User: The target is a glyoxalase-like domain-containing protein from Actinomyces: MQLGHVIYKVKDLSRAVADFEARGFAVEYGTVKRPYNALIYFSSGPYLELLARAGMPSLLGRLLALGPRGGAARRFLSWDRGPEGVCGLCLEGDASELEEGTTLLSSKGLRLKPKRVDPHGRELRYEVFFPDDVALPFLMSHFSTEPRPRDFTHPNGSAPSPTSPTRCPSASGTPSSG

The starting design is a 64-residue minibinder: MIKFREKDIKKAAKIFKNFAKYLKKLIKKNSSLSSKLKKYLRKKIDKLIKEFDEFKKDLKLLIK

This is the structural model for those sequences.
Amino acid sequence: MQLGHVIYKVKDLSRAVADFEARGFAVEYGTVKRPYNALIYFSSGPYLELLARAGMPSLLGRLLALGPRGGAARRFLSWDRGPEGVCGLCLEGDASELEEGTTLLSSKGLRLKPKRVDPHGRELRYEVFFPDDVALPFLMSHFSTEPRPRDFTHPNGSAPSPTSPTRCPSASGTPSSG
Amino acid sequence: MIKFREKDIKKAAKIFKNFAKYLKKLIKKNSSLSSKLKKYLRKKIDKLIKEFDEFKKDLKLLIK
């Protein structure tokens, strides 16, 4: 598995997006309609997720937190009700890596197969595993389509680290022939 | 007003460091893993540590 992203809780998503955009960062909402998160990519490798809500109803979450699978509910409640700031860590991998990580970290947790449509119209399907121990990072598969931009510099000129995990773009070399 | 600050990088680093220590301990204690597989998994953890150190450089771009 590789490092996927860090979650930064925000209370007001549109305000947070505007604040980062005012400092010259490109910020992409996760969905067009009723967004609950937004992404700050670095052209390859891990990214930052701004998260306004995980969407766990407070009463339901408190009830589920008392039950045998309460770990996931506690995690979502902490994200929804918690202070602004860094609150989560995610690792990303292919299907076999996700299975390996799930087995190694915990046999207990919540598996989901979410999907969303990003602002470019792409359907991003993935699998996620939330260990019951909320202190542990959660795991995810790669998205069905790679959402990271290939050649990307933020409007303020910020560029990714050159040692990030490399997905080498195809060398474009159409030789000219007379 | 949302401002990503040095304290946010420190929080991310603390979460990752605690996880990496937990993983190494978990792998060491797992009696069903062969010695060869334990060594392989520890090397994967060391690679994750290097990836996180590089990601800290990306996160520092957000401070300004």

Where does it sit?

Expert: Its two helices and N-terminal loop cover a largely hydrophobic surface, formed by target strand residues such as L3, Y8 and L89 and bordered by F20, F42, L105 and P137. All structures and outcomes here are computed, with no binder made or measured. Each round applies swaps to the template, the best design so far.

User: What do M1K and D58W do?

Expert: The binder's terminal M1 grazes target D19, and D58 in helix 2 rests on target F42. The modelled interface deteriorates. W58 gains contacts with target A159, P160 and S161, but binder E51 loses its hydrogen bond to target L3, and binder F4 leaves target F20. Those losses may outweigh the gains.

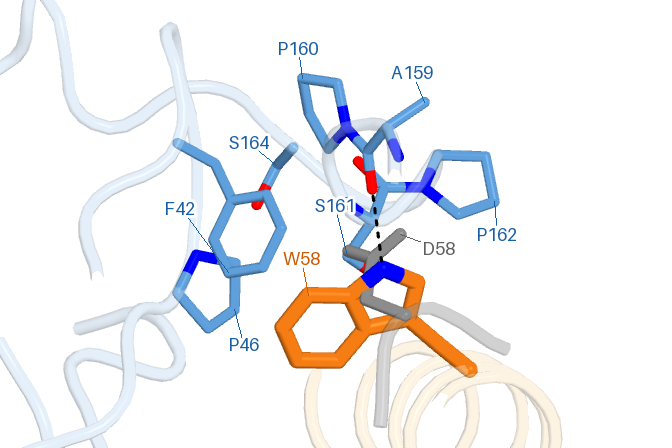
D58W near target F42, A159, P160 and S161, with the old side chain gray, the new one orange and target residues blue. Each close-up shows one of several predicted models, with close polar atoms joined by dashes; the text counts only contacts that most of the models share.

User: And F16A?

Expert: F16 in helix 1 lies against target L89. The swap is predicted to be harmless, though the template stays as it is. Alanine hardly reaches L89, but binder F19, L48 and L61 pick up contacts that may compensate.

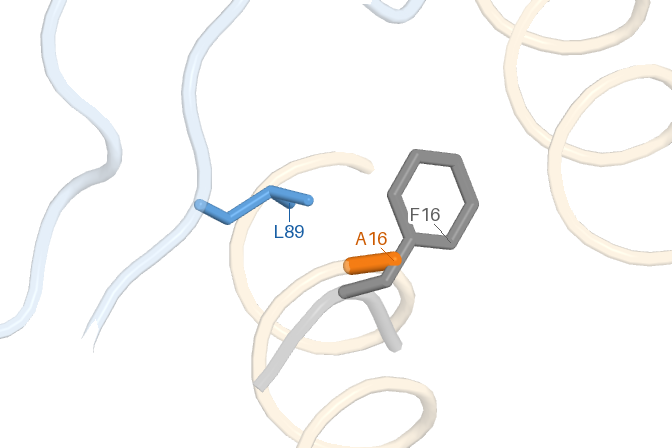
F16A beside target L89.

User: What about I27L, L59F and L61E together?

Expert: I27 in helix 1 has no lasting target contact. In helix 2, L59 brushes target L48, and L61 meets target F42 and S158. This variant underperforms badly in silico, with no reliable placement on the target. A charge beside F42 or crowding at position 59 could be responsible.

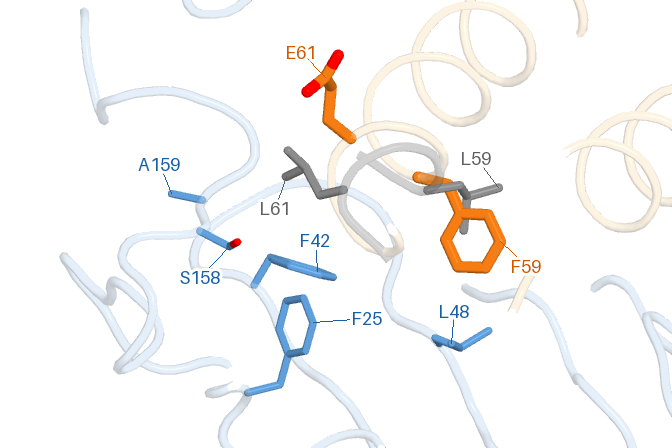
L59F and L61E near target F25, F42, L48 and S158.

User: How do I2Y and E51W fare?

Expert: Loop residue I2 sits among target Y8, A16, D19 and F20. E51 in helix 2 touches target Q2 and hydrogen-bonds to the backbone of target L3. The modelled interaction is about unchanged, and neither swap is kept. Y2 adds hydrogen bonds, including one to target E84, while W51 loses the bond to L3, so the effects may cancel.

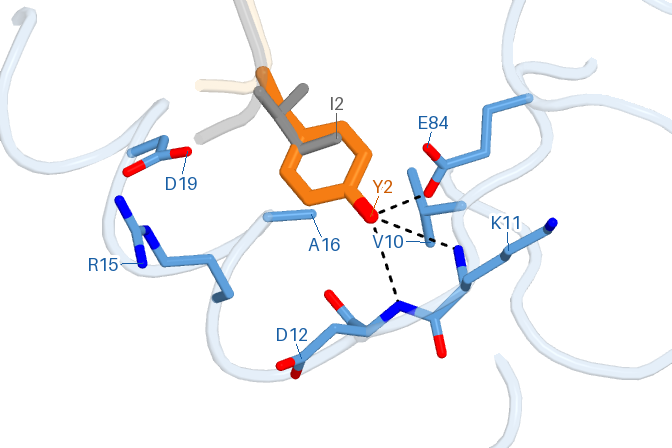
I2Y among target K11, D12, A16, D19 and E84.

User: What happens with D8G and F16L?

Expert: In helix 1, D8 leans on target Y8 and F16 on target L89. The modelled interaction gets much weaker. L16 still reaches L89, whereas G8 only skims target V86. Since position 16 tolerates alanine, suspicion falls on glycine, which removes a side chain and can loosen a helix.

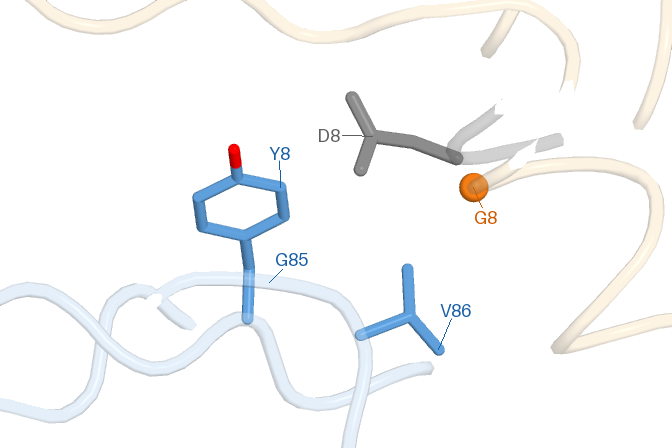
D8G near target Y8, G85 and V86.

User: And L62V alone?

Expert: L62, near the end of helix 2, nestles among target F20, F25, I40 and F42. The swap is predicted to be harmful. Valine keeps the three aromatic partners but trades I40 for target L48. Leucine's longer reach probably suits this pocket better.

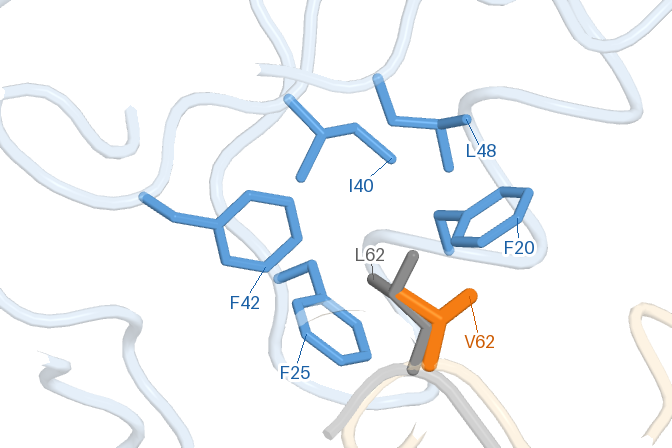
L62V among target F20, F25, I40, F42 and L48.

User: What does I15V do?

Expert: I15 in helix 1 presses on target L89. The valine variant underperforms in silico. It retains that contact, so the contacts offer no clear explanation.

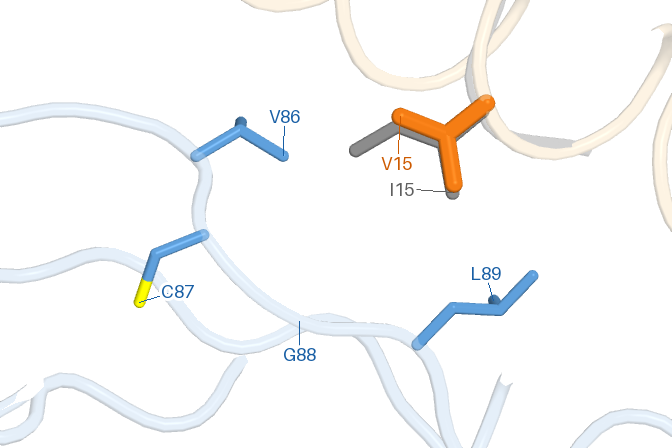
I15V beside target V86, C87, G88 and L89.

User: How about D8I, F19Y and K57T?

Expert: D8 touches target Y8, F19 in helix 1 fits among target L91, L105 and P137, and K57 in helix 2 has no consistent partner. The modelled interface deteriorates sharply, leaving no dependable arrangement. Burying tyrosine's hydroxyl in a nonpolar patch may be costly, but this round cannot separate the swaps.

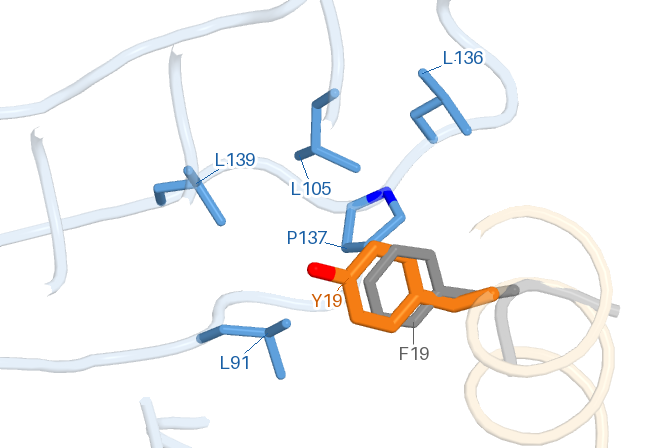
F19Y among target L91, L105, L136 and P137.

User: And L59Y by itself?

Expert: L59 makes only light contact with target L48. Tyrosine is predicted to be very harmful, and the binder's position becomes uncertain. Together with the round containing L59F, this suggests there is little room for an aromatic ring.

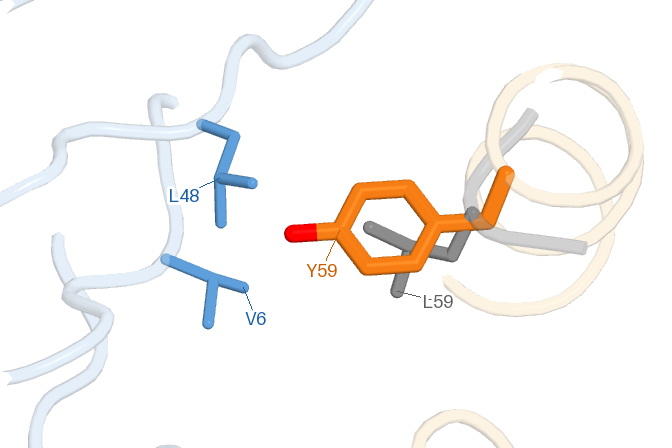
L59Y near target V6 and L48.

User: What about D8M?

Expert: This replaces the aspartate lying against target Y8. The modelled interaction gets far weaker, with no trustworthy binding geometry. Variants carrying glycine or isoleucine here also fare poorly, so a short, charged side chain may matter, although its one contact does not show why.

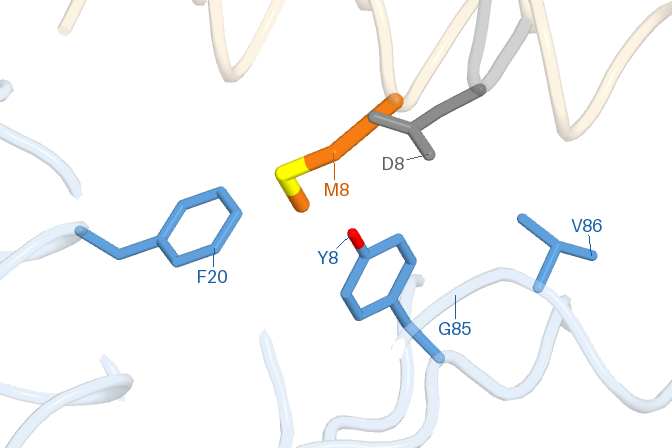
D8M near target Y8, F20, G85 and V86.

User: What comes of L41R with L62Y?

Expert: L41 in helix 2 grazes target E100, and L62 occupies the pocket of target F20, F25, I40 and F42. The pair underperforms severely in silico and yields no convincing complex. Tyrosine may be too large or polar for that pocket, though arginine could contribute.

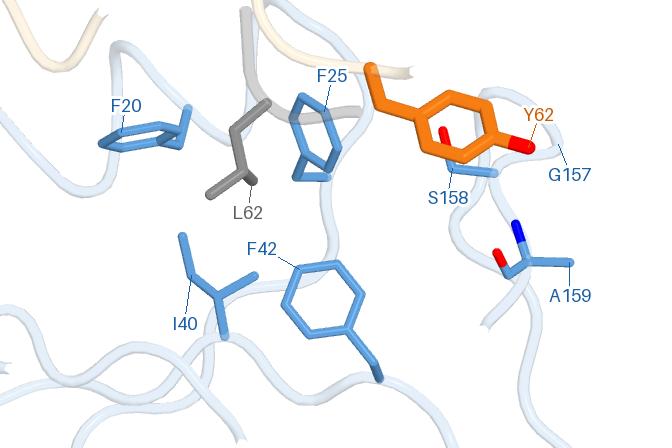
L62Y, overlaid on the template's pose, among target F20, F25, I40 and F42.

User: And F4A, I15T and E54N?

Expert: Loop residue F4 contacts target Y8, F20 and L48, I15 meets target L89, and E54 in helix 2 has no stable contact. The modelled interface deteriorates greatly, and the docking is unresolved. Stripping hydrophobic surface from two contact points is a plausible cause.

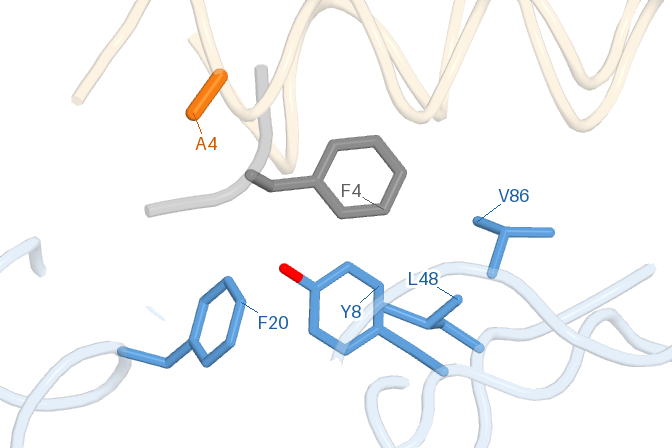
F4A, overlaid on the template's pose, near target Y8, F20, L48 and V86.

User: How do I2H, D8G and L61D turn out?

Expert: I2 lies by target A16 and F20, D8 by target Y8, and L61 by target F42 and S158. The combination is predicted to be highly harmful, with no clear binding mode. Two hydrophobic contacts turn polar and glycine enters a helix, any of which could hurt.

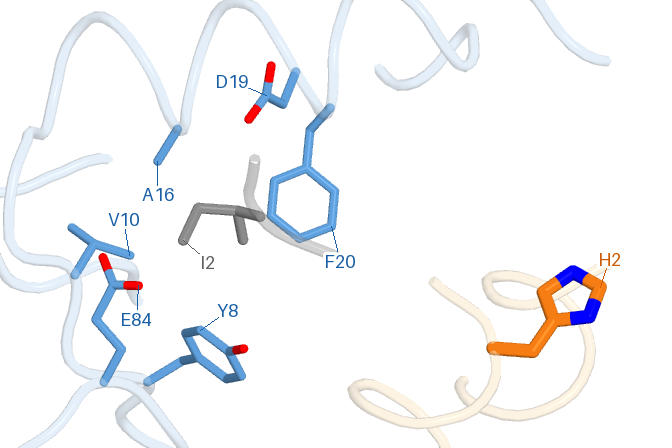
I2H, overlaid on the template's pose, among target Y8, A16, D19 and F20.

User: What about F52V, E54H and I63W?

Expert: All are in helix 2, where F52 rests on target L3, E54 lacks a regular partner and I63 brushes target R23. The modelled interaction becomes much weaker, and the binder cannot be placed with confidence. Losing the ring against L3 may contribute, but no round isolates it.

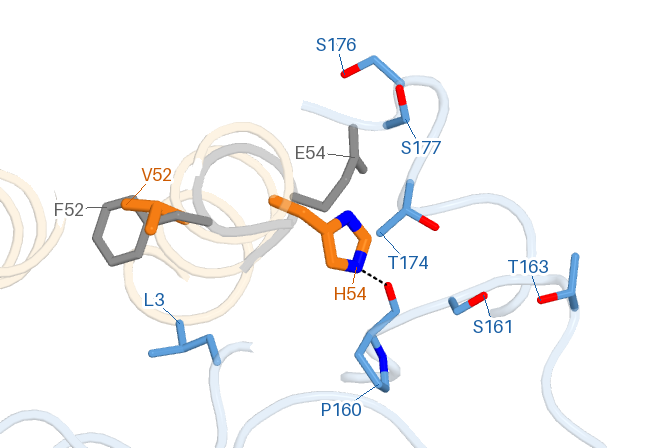
F52V and E54H with target L3, P160, S161 and T163.

User: And I15V with L48K?

Expert: I15 touches target L89, while the binder's L48 in helix 2 lies against target Q2 and L91. In silico, the variant underperforms by a wide margin and has no well-defined position. I15V alone costs less, which suggests that lysine's charge beside nonpolar L91 adds to the damage.

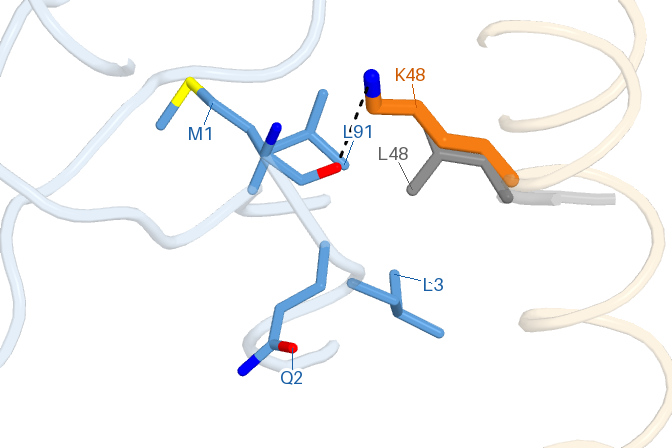
Binder swap L48K near target M1, Q2, L3 and L91.

User: What does M1S do?

Expert: The binder's M1 only skims target D19. The modelled interface improves, and this variant becomes the template. Serine touches D19 just as lightly, so the contacts do not explain the gain. A small polar residue may simply suit the chain's end.

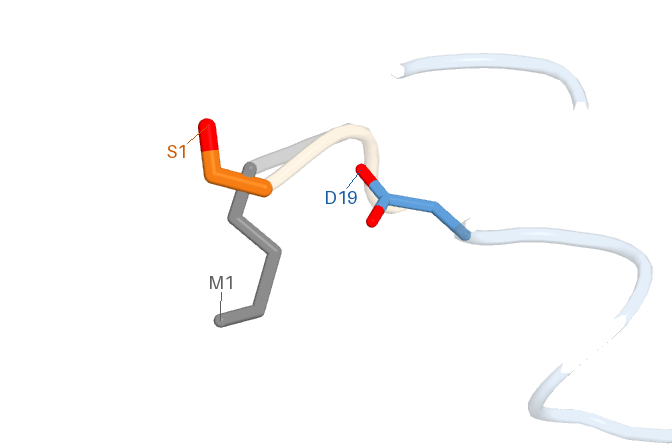
M1S beside target D19.

User: On that template, what about I2V and L41H?

Expert: Here I2 contacts target Y8, V10, A16 and F20, with a backbone hydrogen bond to target D19. L41 grazes target E100 and L104. The pair is predicted to be helpful, and both swaps join the template. V2 keeps those partners and adds a backbone hydrogen bond to target R23. H41 settles against E100 and L104, while binder L26 loses L104. Histidine may suit this partly acidic, partly nonpolar edge, but either swap could supply the gain.

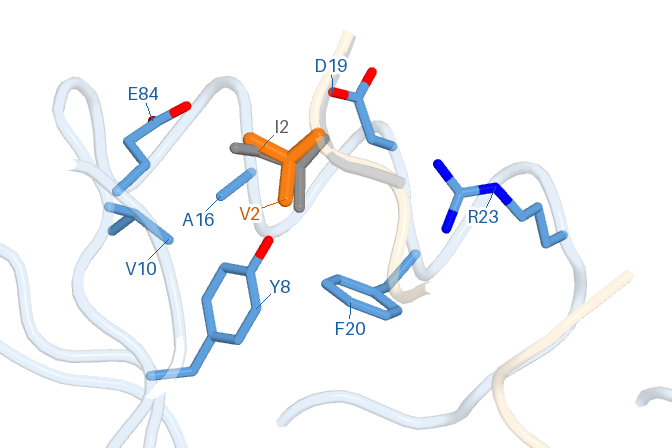
I2V among target Y8, V10, A16, D19, F20 and R23.

User: And N18I, F19A and L23I?

Expert: In helix 1, N18 has no persistent contact, F19 sits among target L91, L105 and P137, and L23 touches target L104. The variant outperforms the template in silico, so all three are kept. I18 brushes target A135, A19 retains P137, and I23 meets L105 and P137. Binder Y22 also gains a hydrogen bond to target D133. Removing the ring may let the helix resettle while I23 covers part of its patch, though no single swap can be credited.

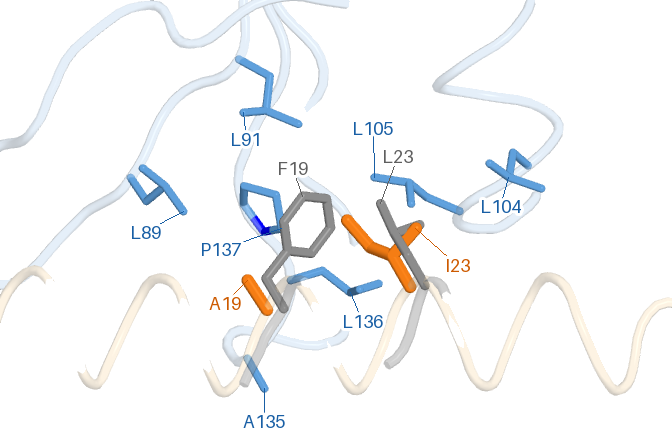
F19A and L23I near target L91, L104, L105 and P137.

User: Which design comes out best overall?

Expert: The one carrying M1S, I2V, N18I, F19A, L23I and L41H: SVKFREKDIKKAAKIFKIAAKYIKKLIKKNSSLSSKLKKYHRKKIDKLIKEFDEFKKDLKLLIK

It far outperforms the starting design in silico, and its interface is predicted with confidence.

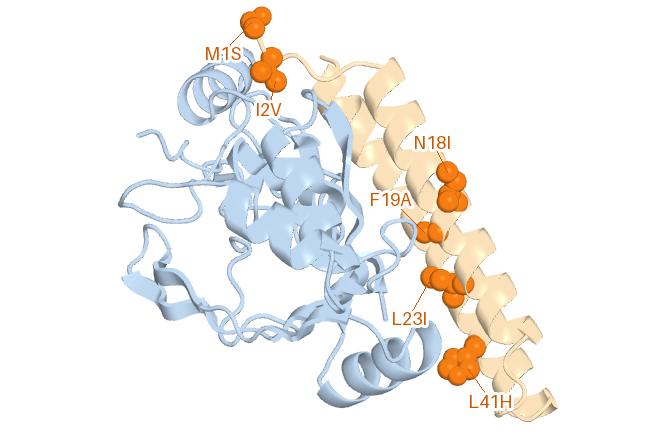
The whole final complex, with the target pale blue, the binder pale orange and side chains that differ from the start as orange spheres.

User: So what does this target want from a binder?

Expert: The predictions favor a long hydrophobic face with closely fitted side chains. In the binder's loop, that means V2 and F4 against target Y8 and F20. In helix 1, they favor aspartate at 8 beside target Y8, isoleucine at 15 on target L89, and the combination of I18, A19 and I23 near target A135 and P137. Position 16 can do without its ring.

Along helix 2, binder L48, F52 and F55 cover target L3 and its surroundings, while L61 and L62 engage the aromatic patch around target F42. Polar groups fit at the edges, with binder Y22 at target D133, binder Y40 and H41 at target E100, and binder E51 at the backbone of target L3.

Single swaps argue against valine at binder positions 15 or 62, methionine at 8 and tyrosine at 59. With less certainty, the combined swaps warn against charges at 48 or 61, tyrosine at 19 or 62, and removing the rings at 4 or 52.